# A helical minibinder against a GCN5 family acetyltransferase

## The starting interface

The starting design was a 76-residue minibinder whose second and third helices, with the loop between them, lay against a GCN5 family acetyltransferase from Janthinobacterium sp. 1_2014MBL_MicDiv. Every structure and effect described here was computed, and none was measured.

Target sequence (possibly one domain of the protein): MKNITVEYRHNFPLDPVDVVRVFDQSGIKRPTDNLPRIARMFAAPCLLLSAWVDNELVGLSRSLTDYAYCCYLSDLAVNRQYQGLGIGKELVKRTQAIIGDEVSLILLAAPDAMSYYPTLDFELAGNAYVVRRKR

Starting design: SEEVMRRGRAYMRELARRLRREGLPEVAERVLEEGKEAIKEAAERFGSGGYTSEQLVEYMKMKLERLAKKLVEAAQ

Structure prediction before any mutation:
């Protein structure tokens, strides 16, 4: 087996088609049948990190933050074929390094990811409230 | 910008030269033909998105390399 080199990029342009592919390959549930909506999500100001192998997008994290108090990690997606290589952990670590220790990192885990985030030192917040989107 | 587009096209020509040296002149011609659109699309899509010239050029290089790889694989 060849050593796999993962390259990480900050604020690097992502083709919405590549984003859709990574979302689908990761199993994250996003509106990937609506490319204009995906494009709008990624056009908004955000903290965008991406992971690459041989010029293929294999993972990404997209967060919304003021860099002063709070950061909402909206998407964390890693291609299933590249899971188990620490890519998700590295994307979170780099997000934390950028936002600093004055900023809370917040997310809502999908049901099948509830056991994953404690392995990244997230604690369960018992005081969160949500008004769910309708679509 | 003109500079970003010029740098993208320069890389495209360098890539085509590499492909010819590797014995793949038909792929090189396809890269020169199809790569122009990839460069144009990148500039149109991301040109006003707050990216540096260096980021846009690196994106163009990445797209061109992926195009070349796909065309090489299709030729085999």
């Amino acid at each position: 087996m060849k050593n796999i080199t993962v390259e990480y990029r900050h604020n690097f342009p992502l083709d919405p088609v590549d984003v859709v592919r990574v979302f689908d390959q990761s199993g994250i549930k996003r509106p990937t049948d609506n490319l204009p909506r995906i494009a709008r999500m990624f056009a908004a100001p955000c903290l965008l990190l991406s992971a690459w192998v041989d010029n293929e997008l294999v993972g990404l994290s997209r967060s919304l933050t003021d860099y002063a108090y709070c950061c909402y990690l909206s998407d964390l997606a890693v291609n299933r074929q590249y899971q188990g290589l620490g890519i998700g952990k590295e994307l979170v670590k780099r997000t934390q390094a950028i936002i600093g220790d004055e900023v809370s990192l917040i997310l809502l885990a999908a049901p099948d990811a509830m056991s994953y985030y404690p392995t990244l030192d997230f604690e369960l917040a018992g005081n969160a409230y949500v008004v769910r989107r309708k679509r | 910008s003109e500079e970003v587009m010029r740098r993208g096209r320069a890389y495209m020509r360098e890539l085509a030269r590499r492909l010819r040296r590797e014995g793949l002149p038909e792929v090189a011609e396809r890269v020169l033909e199809e790569g122009k659109e990839a460069i144009k699309e990148a500039a149109e899509r991301f040109g006003s998105g707050g990216y540096t010239s260096e980021q846009l050029v690196e994106y163009m290089k990445m797209k061109l390399e992926r195009l070349a790889k796909k065309l090489v694989e299709a030729a085999q």

Binder Phe46, Tyr51, Gln55, Glu58 and Tyr59 gathered around a target loop, contacting the stretch from Asn11 to Leu14. Binder Arg45 rested on target Pro16, and binder Met62 on target Phe12, Trp52 and Asn55. Binder Lys63 and Arg66 formed salt bridges with target Asp15 and Asp18, respectively.

Replacements always refer to the binder. Each mutant was built from and compared with the template, the best design up to that point.

## Helix 3 and the target loops

M5E+G8A+Q55R+R66K was predicted to bind better and became the template. Binder Gln55 had hydrogen-bonded to the backbone of target Asn11, whereas arginine bonded to that of His10 and packed against Asn11 and Phe12. At position 66, lysine gave up the bridge to target Asp18 but escaped the like charge of target Arg21, pairing instead with target Glu56 and the backbone of target Asn55. The helix 1 replacements made no lasting target contact, and no single change could be credited.

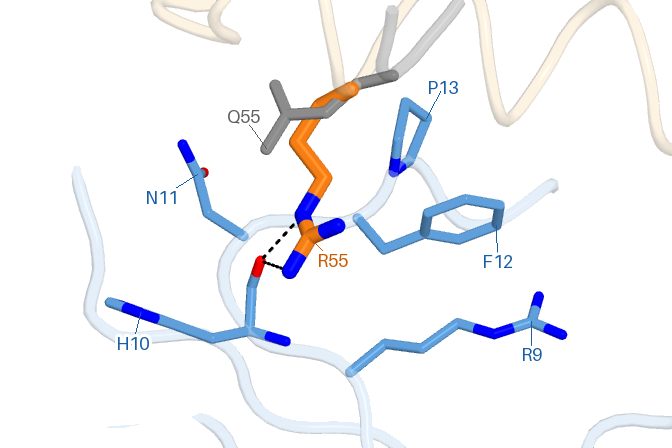
Q55R beside target Arg9 to Pro13, with the old side chain gray, the new one orange and target residues blue. Each close-up shows one of several predicted models, with close polar atoms joined by dashes; only those that persist from model to model count as bonds in the text.

K66F was predicted to destabilize the complex severely, leaving no reliable binding pose. A phenyl ring can supply neither the lysine's salt bridge nor its hydrogen bond, which probably explained the loss.

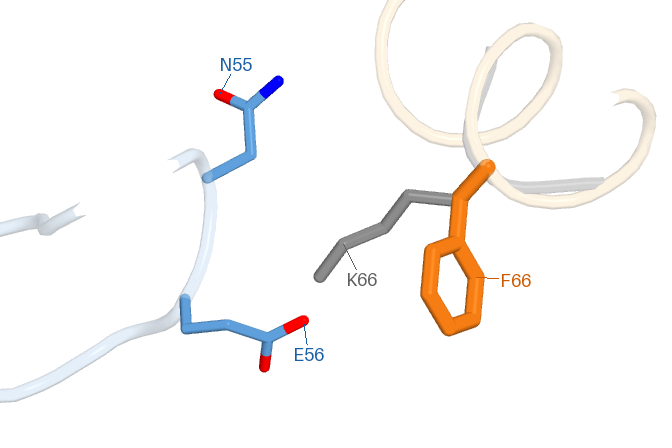
K66F overlaid on the template's pose, near target Asn55 and Glu56.

Y51D+T52H+R55L+K66Y was predicted to bind far worse, and could not be placed on the target with confidence. It removed the binder's Tyr51 ring from target Asn11, Phe12 and Pro13, along with the polar contacts of binder Arg55 and Lys66. Binder Thr52 had only grazed target Asn11. The effects could not be separated.

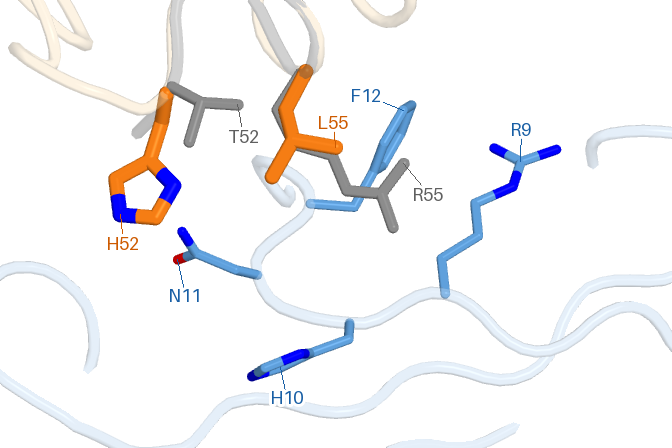
R55L and T52H overlaid on the template's pose, near target Arg9 to Phe12.

With R55N, the complex was predicted to be more stable, and this mutant became the template. Arginine had hydrogen-bonded only to the backbone of target His10; asparagine engaged the backbones of both His10 and Asn11 while still packing on Phe12. A short amide, able to donate and accept hydrogen bonds, appeared well matched to this exposed backbone.

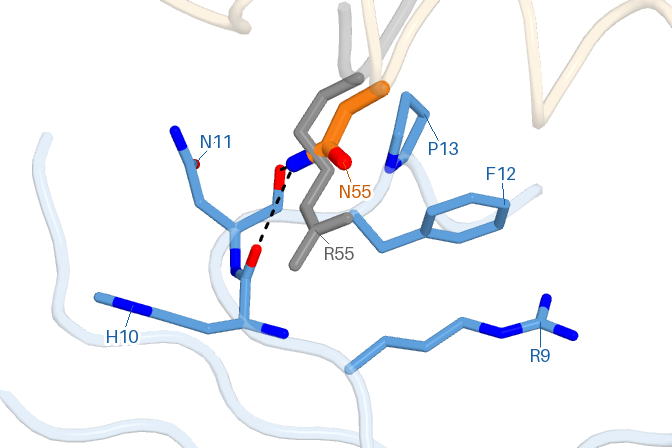
R55N beside target Arg9 to Pro13.

## The surface around target Asn11 to Pro16

F46L left predicted binding about the same and was not adopted. In helix 2, leucine kept the phenylalanine's contact with target Pro13 but not with Leu14. Binder Tyr59 gained packing on target Asp15, while binder Arg45 lost the salt bridge it made to that residue in the template and binder Tyr51 left target Phe12. A smaller hydrophobic side chain thus seemed tolerable.

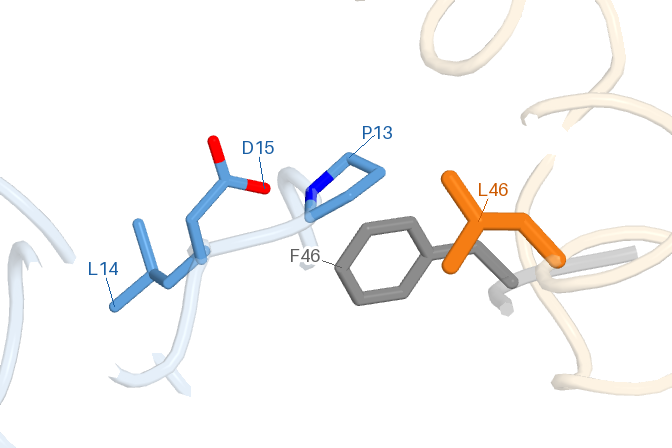
F46L beside target Pro13, Leu14 and Asp15.

N55Y was predicted to bind much worse, with no dependable pose. The bulky ring probably could not fit where the small amide had bonded to the target's His10 and Asn11 backbone.

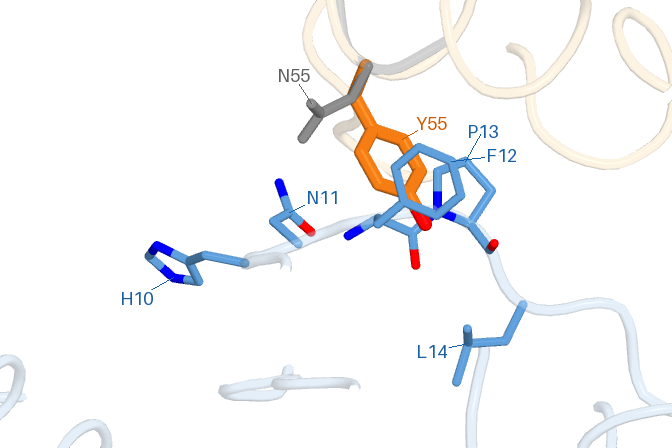
N55Y overlaid on the template's pose, near target His10 to Leu14.

N55Q was predicted to destabilize the complex. Glutamine kept the backbone hydrogen bonds and added contacts with target Asn11, but no longer packed on target Phe12. Binder Glu58 settled against that ring and came close to the like-charged target Glu7. One extra methylene may have been enough to disturb the local fit.

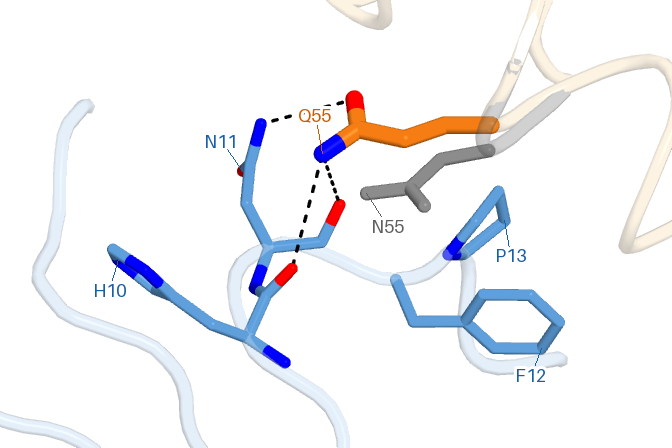
N55Q beside target His10 to Pro13.

For L15I+N55Q+Y59M+K66R, the prediction was far worse binding. Binder Gln55 held only the backbone of target Asn11, and binder Arg66 traded the lysine's partners for target Asp18, close to the repelling target Arg21. Binder Met59 still covered target Phe12 and Pro13, and position 15 stayed off the interface. A new bridge from binder Glu58 to target Arg9 came with the loss of the Arg45 bridge and the Tyr51 contact with target Phe12.

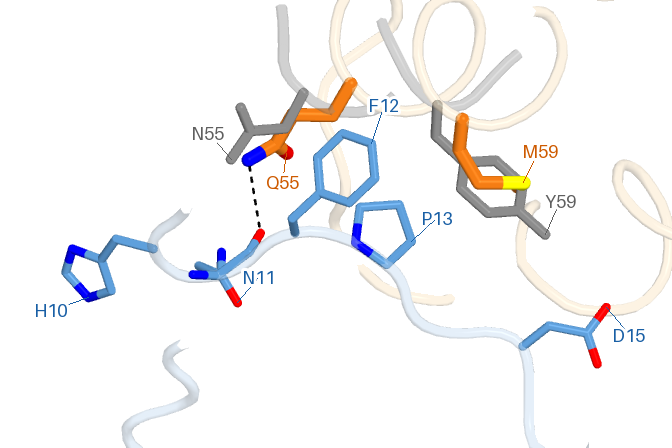
N55Q and Y59M beside target His10 to Pro13 and Asp15.

R45Y+F46Q+Y51R+L56I was predicted to destabilize the complex greatly. Binder Tyr45 stayed on target Pro16 but could not form a salt bridge with Asp15, and polar Gln46 lost target Pro13 and Leu14. Binder positions 51 and 55 both lost target Phe12, while Ile56, like the leucine, only brushed target Pro13. Thinner hydrophobic cover of the loop was a plausible cause.

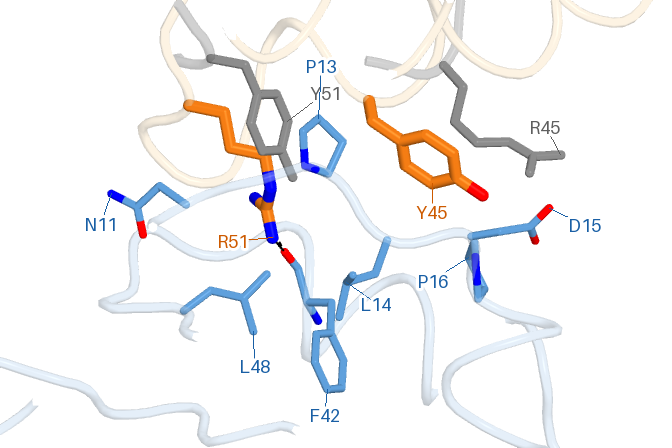
Y51R and R45Y with target Asn11, Pro13 to Pro16, Phe42 and Leu48.

## Helix 3 and its neighbours along the loop

E58Y was predicted to bind worse. Where glutamate had hardly touched target Phe12, tyrosine packed on it and both packed against and hydrogen-bonded to target Glu7 and Arg9. Binder Tyr59 also gained contact with target Asp15. These added contacts did not explain the decline.

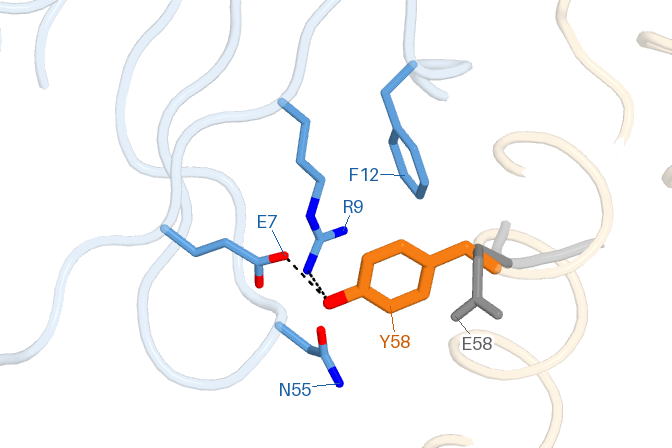
E58Y among target Glu7, Arg9, Phe12 and Asn55.

E58D made no appreciable difference to predicted binding, and the template was kept. Aspartate preserved the charge and the marginal contact with target Phe12, consistent with a peripheral role.

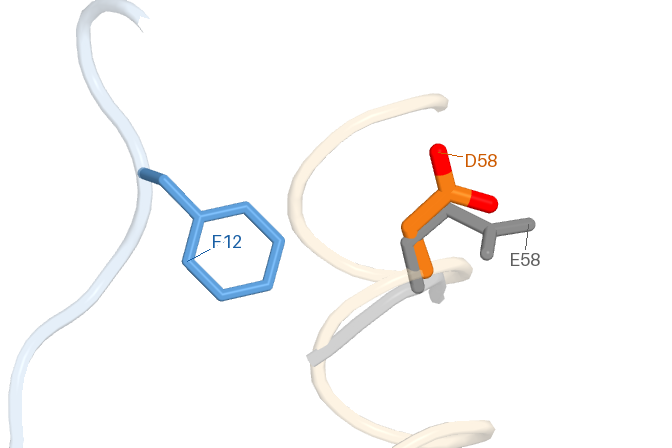
E58D beside target Phe12.

Much worse binding was predicted for R21E+R45K+N55Q+K66R. Binder Lys45 kept the bridge to target Asp15 but left Pro16, and binder Gln55 and Tyr51 both lost target Phe12. Binder Arg66 again exchanged target Glu56 for Asp18, near target Arg21. Binder Glu58 moved onto target Phe12, between an attractive Arg9 and a repulsive Glu7, while binder position 21 remained outside the interface.

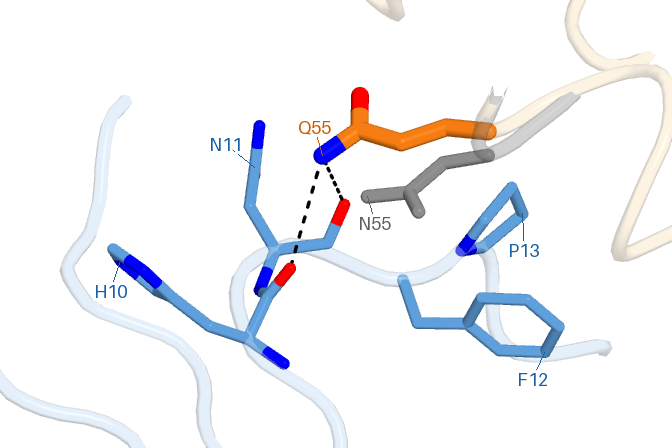
N55Q beside target His10 to Pro13.

L56R was predicted to make the complex less stable. Leucine had made only a glancing contact with target Pro13, and arginine made no steady one. So small a change hardly accounted for the result; the leucine may instead have supported the binder's own packing.

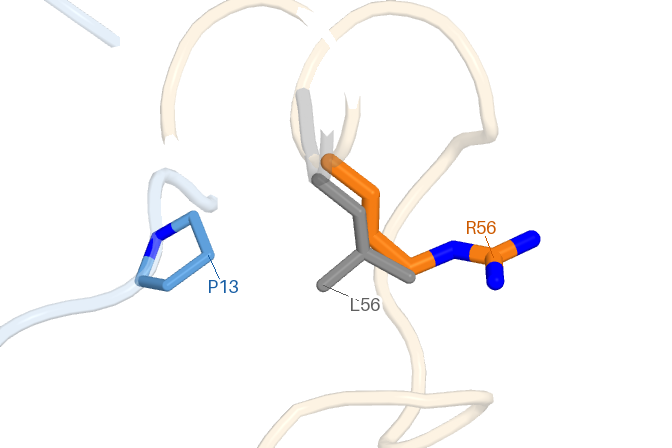
L56R near target Pro13.

The Y59L mutant was predicted to bind worse, although leucine still touched target Phe12 and Pro13. Binder Tyr51 lost target Phe12, while binder Glu58 gained it and binder Phe46 reached target Asp15. The broad tyrosine ring may have covered the loop better and steadied its neighbours.

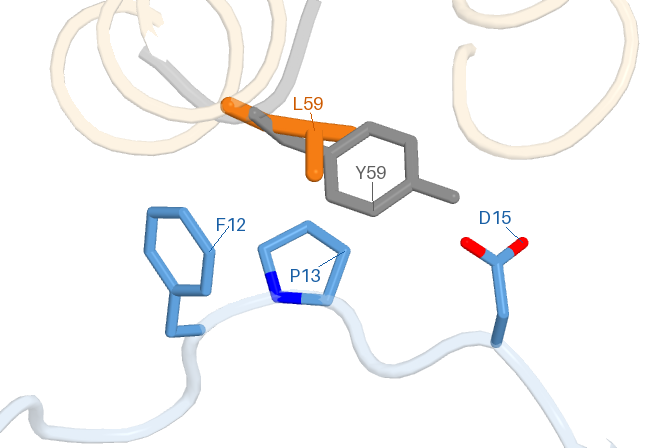
Y59L beside target Phe12, Pro13 and Asp15.

## Across helices 2 and 3

R45K+F46V+N55H+K66Y was predicted to destabilize the complex heavily, and no trustworthy pose emerged. Besides altering the helix 2 residues facing target Pro13 to Pro16, it put rings at binder positions 55 and 66, where single aromatic replacements had each been costly.

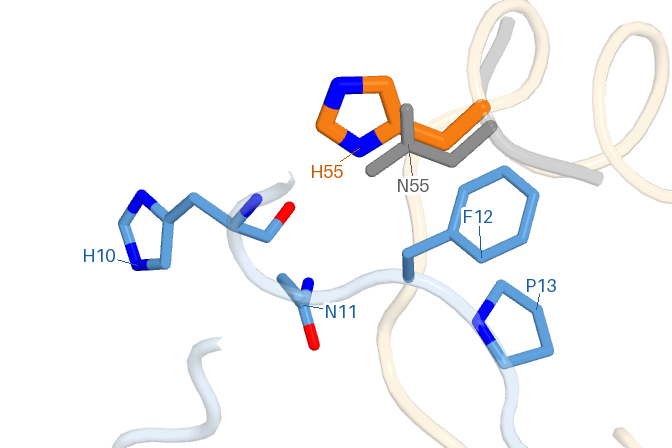
N55H overlaid on the template's pose, near target His10 to Pro13.

R45L+Y59N+M62Q+K63R was predicted to bind far worse. Binder Leu45 lost target Asp15 and Pro16, though binder Arg63 preserved the other bridge to Asp15. Binder Asn59 kept its packing and bonded to the backbone of target Pro13. Binder Gln62 bonded to target Arg9 and stayed on Trp52, but left target Phe12 and Asn55. Binder Lys66 also swung from target Asn55 and Glu56 to Asp18. The new hydrogen bonds apparently did not offset these losses.

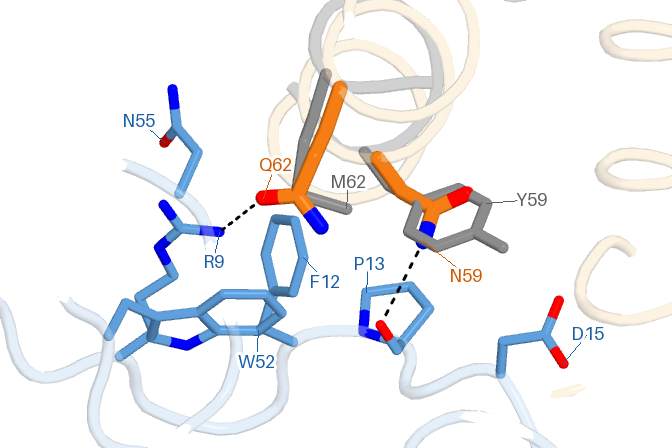
M62Q and Y59N with target Arg9, Phe12, Pro13, Asp15, Trp52 and Asn55.

A large destabilization was predicted for E5M+N55Q+K66R+V72E. Binder Gln55 again lacked packing on target Phe12, and binder Arg66 again sat by target Asp18 and Arg21 rather than Glu56. Positions 5 and 72 had no persistent target contact. The drop exceeded that for N55Q alone, but the excess could not be assigned to one replacement.

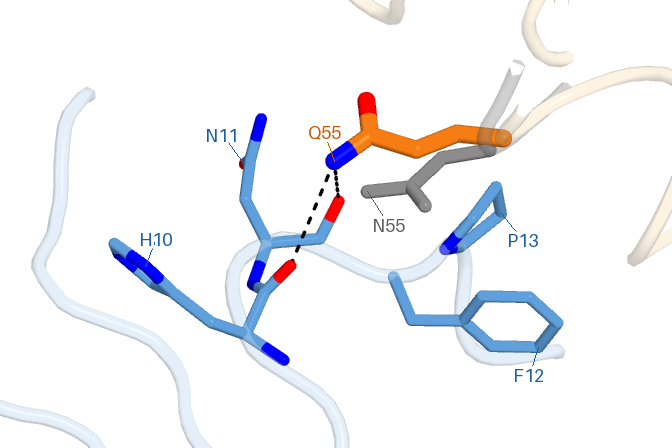
N55Q beside target His10 to Pro13.

## The interface as a whole

The best design was the R55N mutant, which differed from the start by M5E+G8A+Q55N+R66K. It was predicted to bind far better than the starting design, with a confidently modelled interface that included a hydrogen bond from the binder's Gly50 backbone to target Asn11.

Final design: SEEVERRARAYMRELARRLRREGLPEVAERVLEEGKEAIKEAAERFGSGGYTSENLVEYMKMKLEKLAKKLVEAAQ

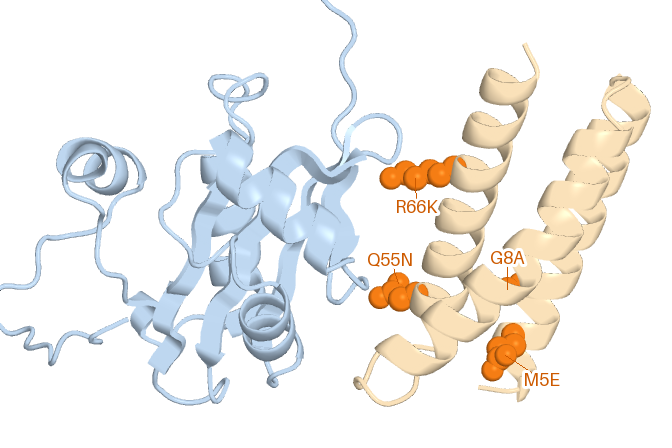
The final complex, with the target pale blue, the binder pale orange and side chains that differ from the start as orange spheres.

The predictions favored a binder that both covered the target's Phe12 and Pro13 and hydrogen-bonded to the adjacent backbone. Asparagine served best at binder position 55, reaching the His10 and Asn11 backbone while resting on Phe12. Around it, the preferred surface had tyrosine at 59 and phenylalanine or leucine at 46. Tyr51 and Met62 completed this cover, although they were changed only in combinations.

Positive charges flanked that patch, with binder Arg45 and Lys63 facing target Asp15, and binder Lys66 facing target Asn55 and Glu56. Arginine at 66 consistently lay near target Arg21 and appeared less suitable, though it was never tested alone. The predictions argued against aromatic rings at binder positions 55 and 66, a longer amide at 55, arginine at 56, and tyrosine in place of the acidic residue at 58, where extra contacts came with worse predicted binding.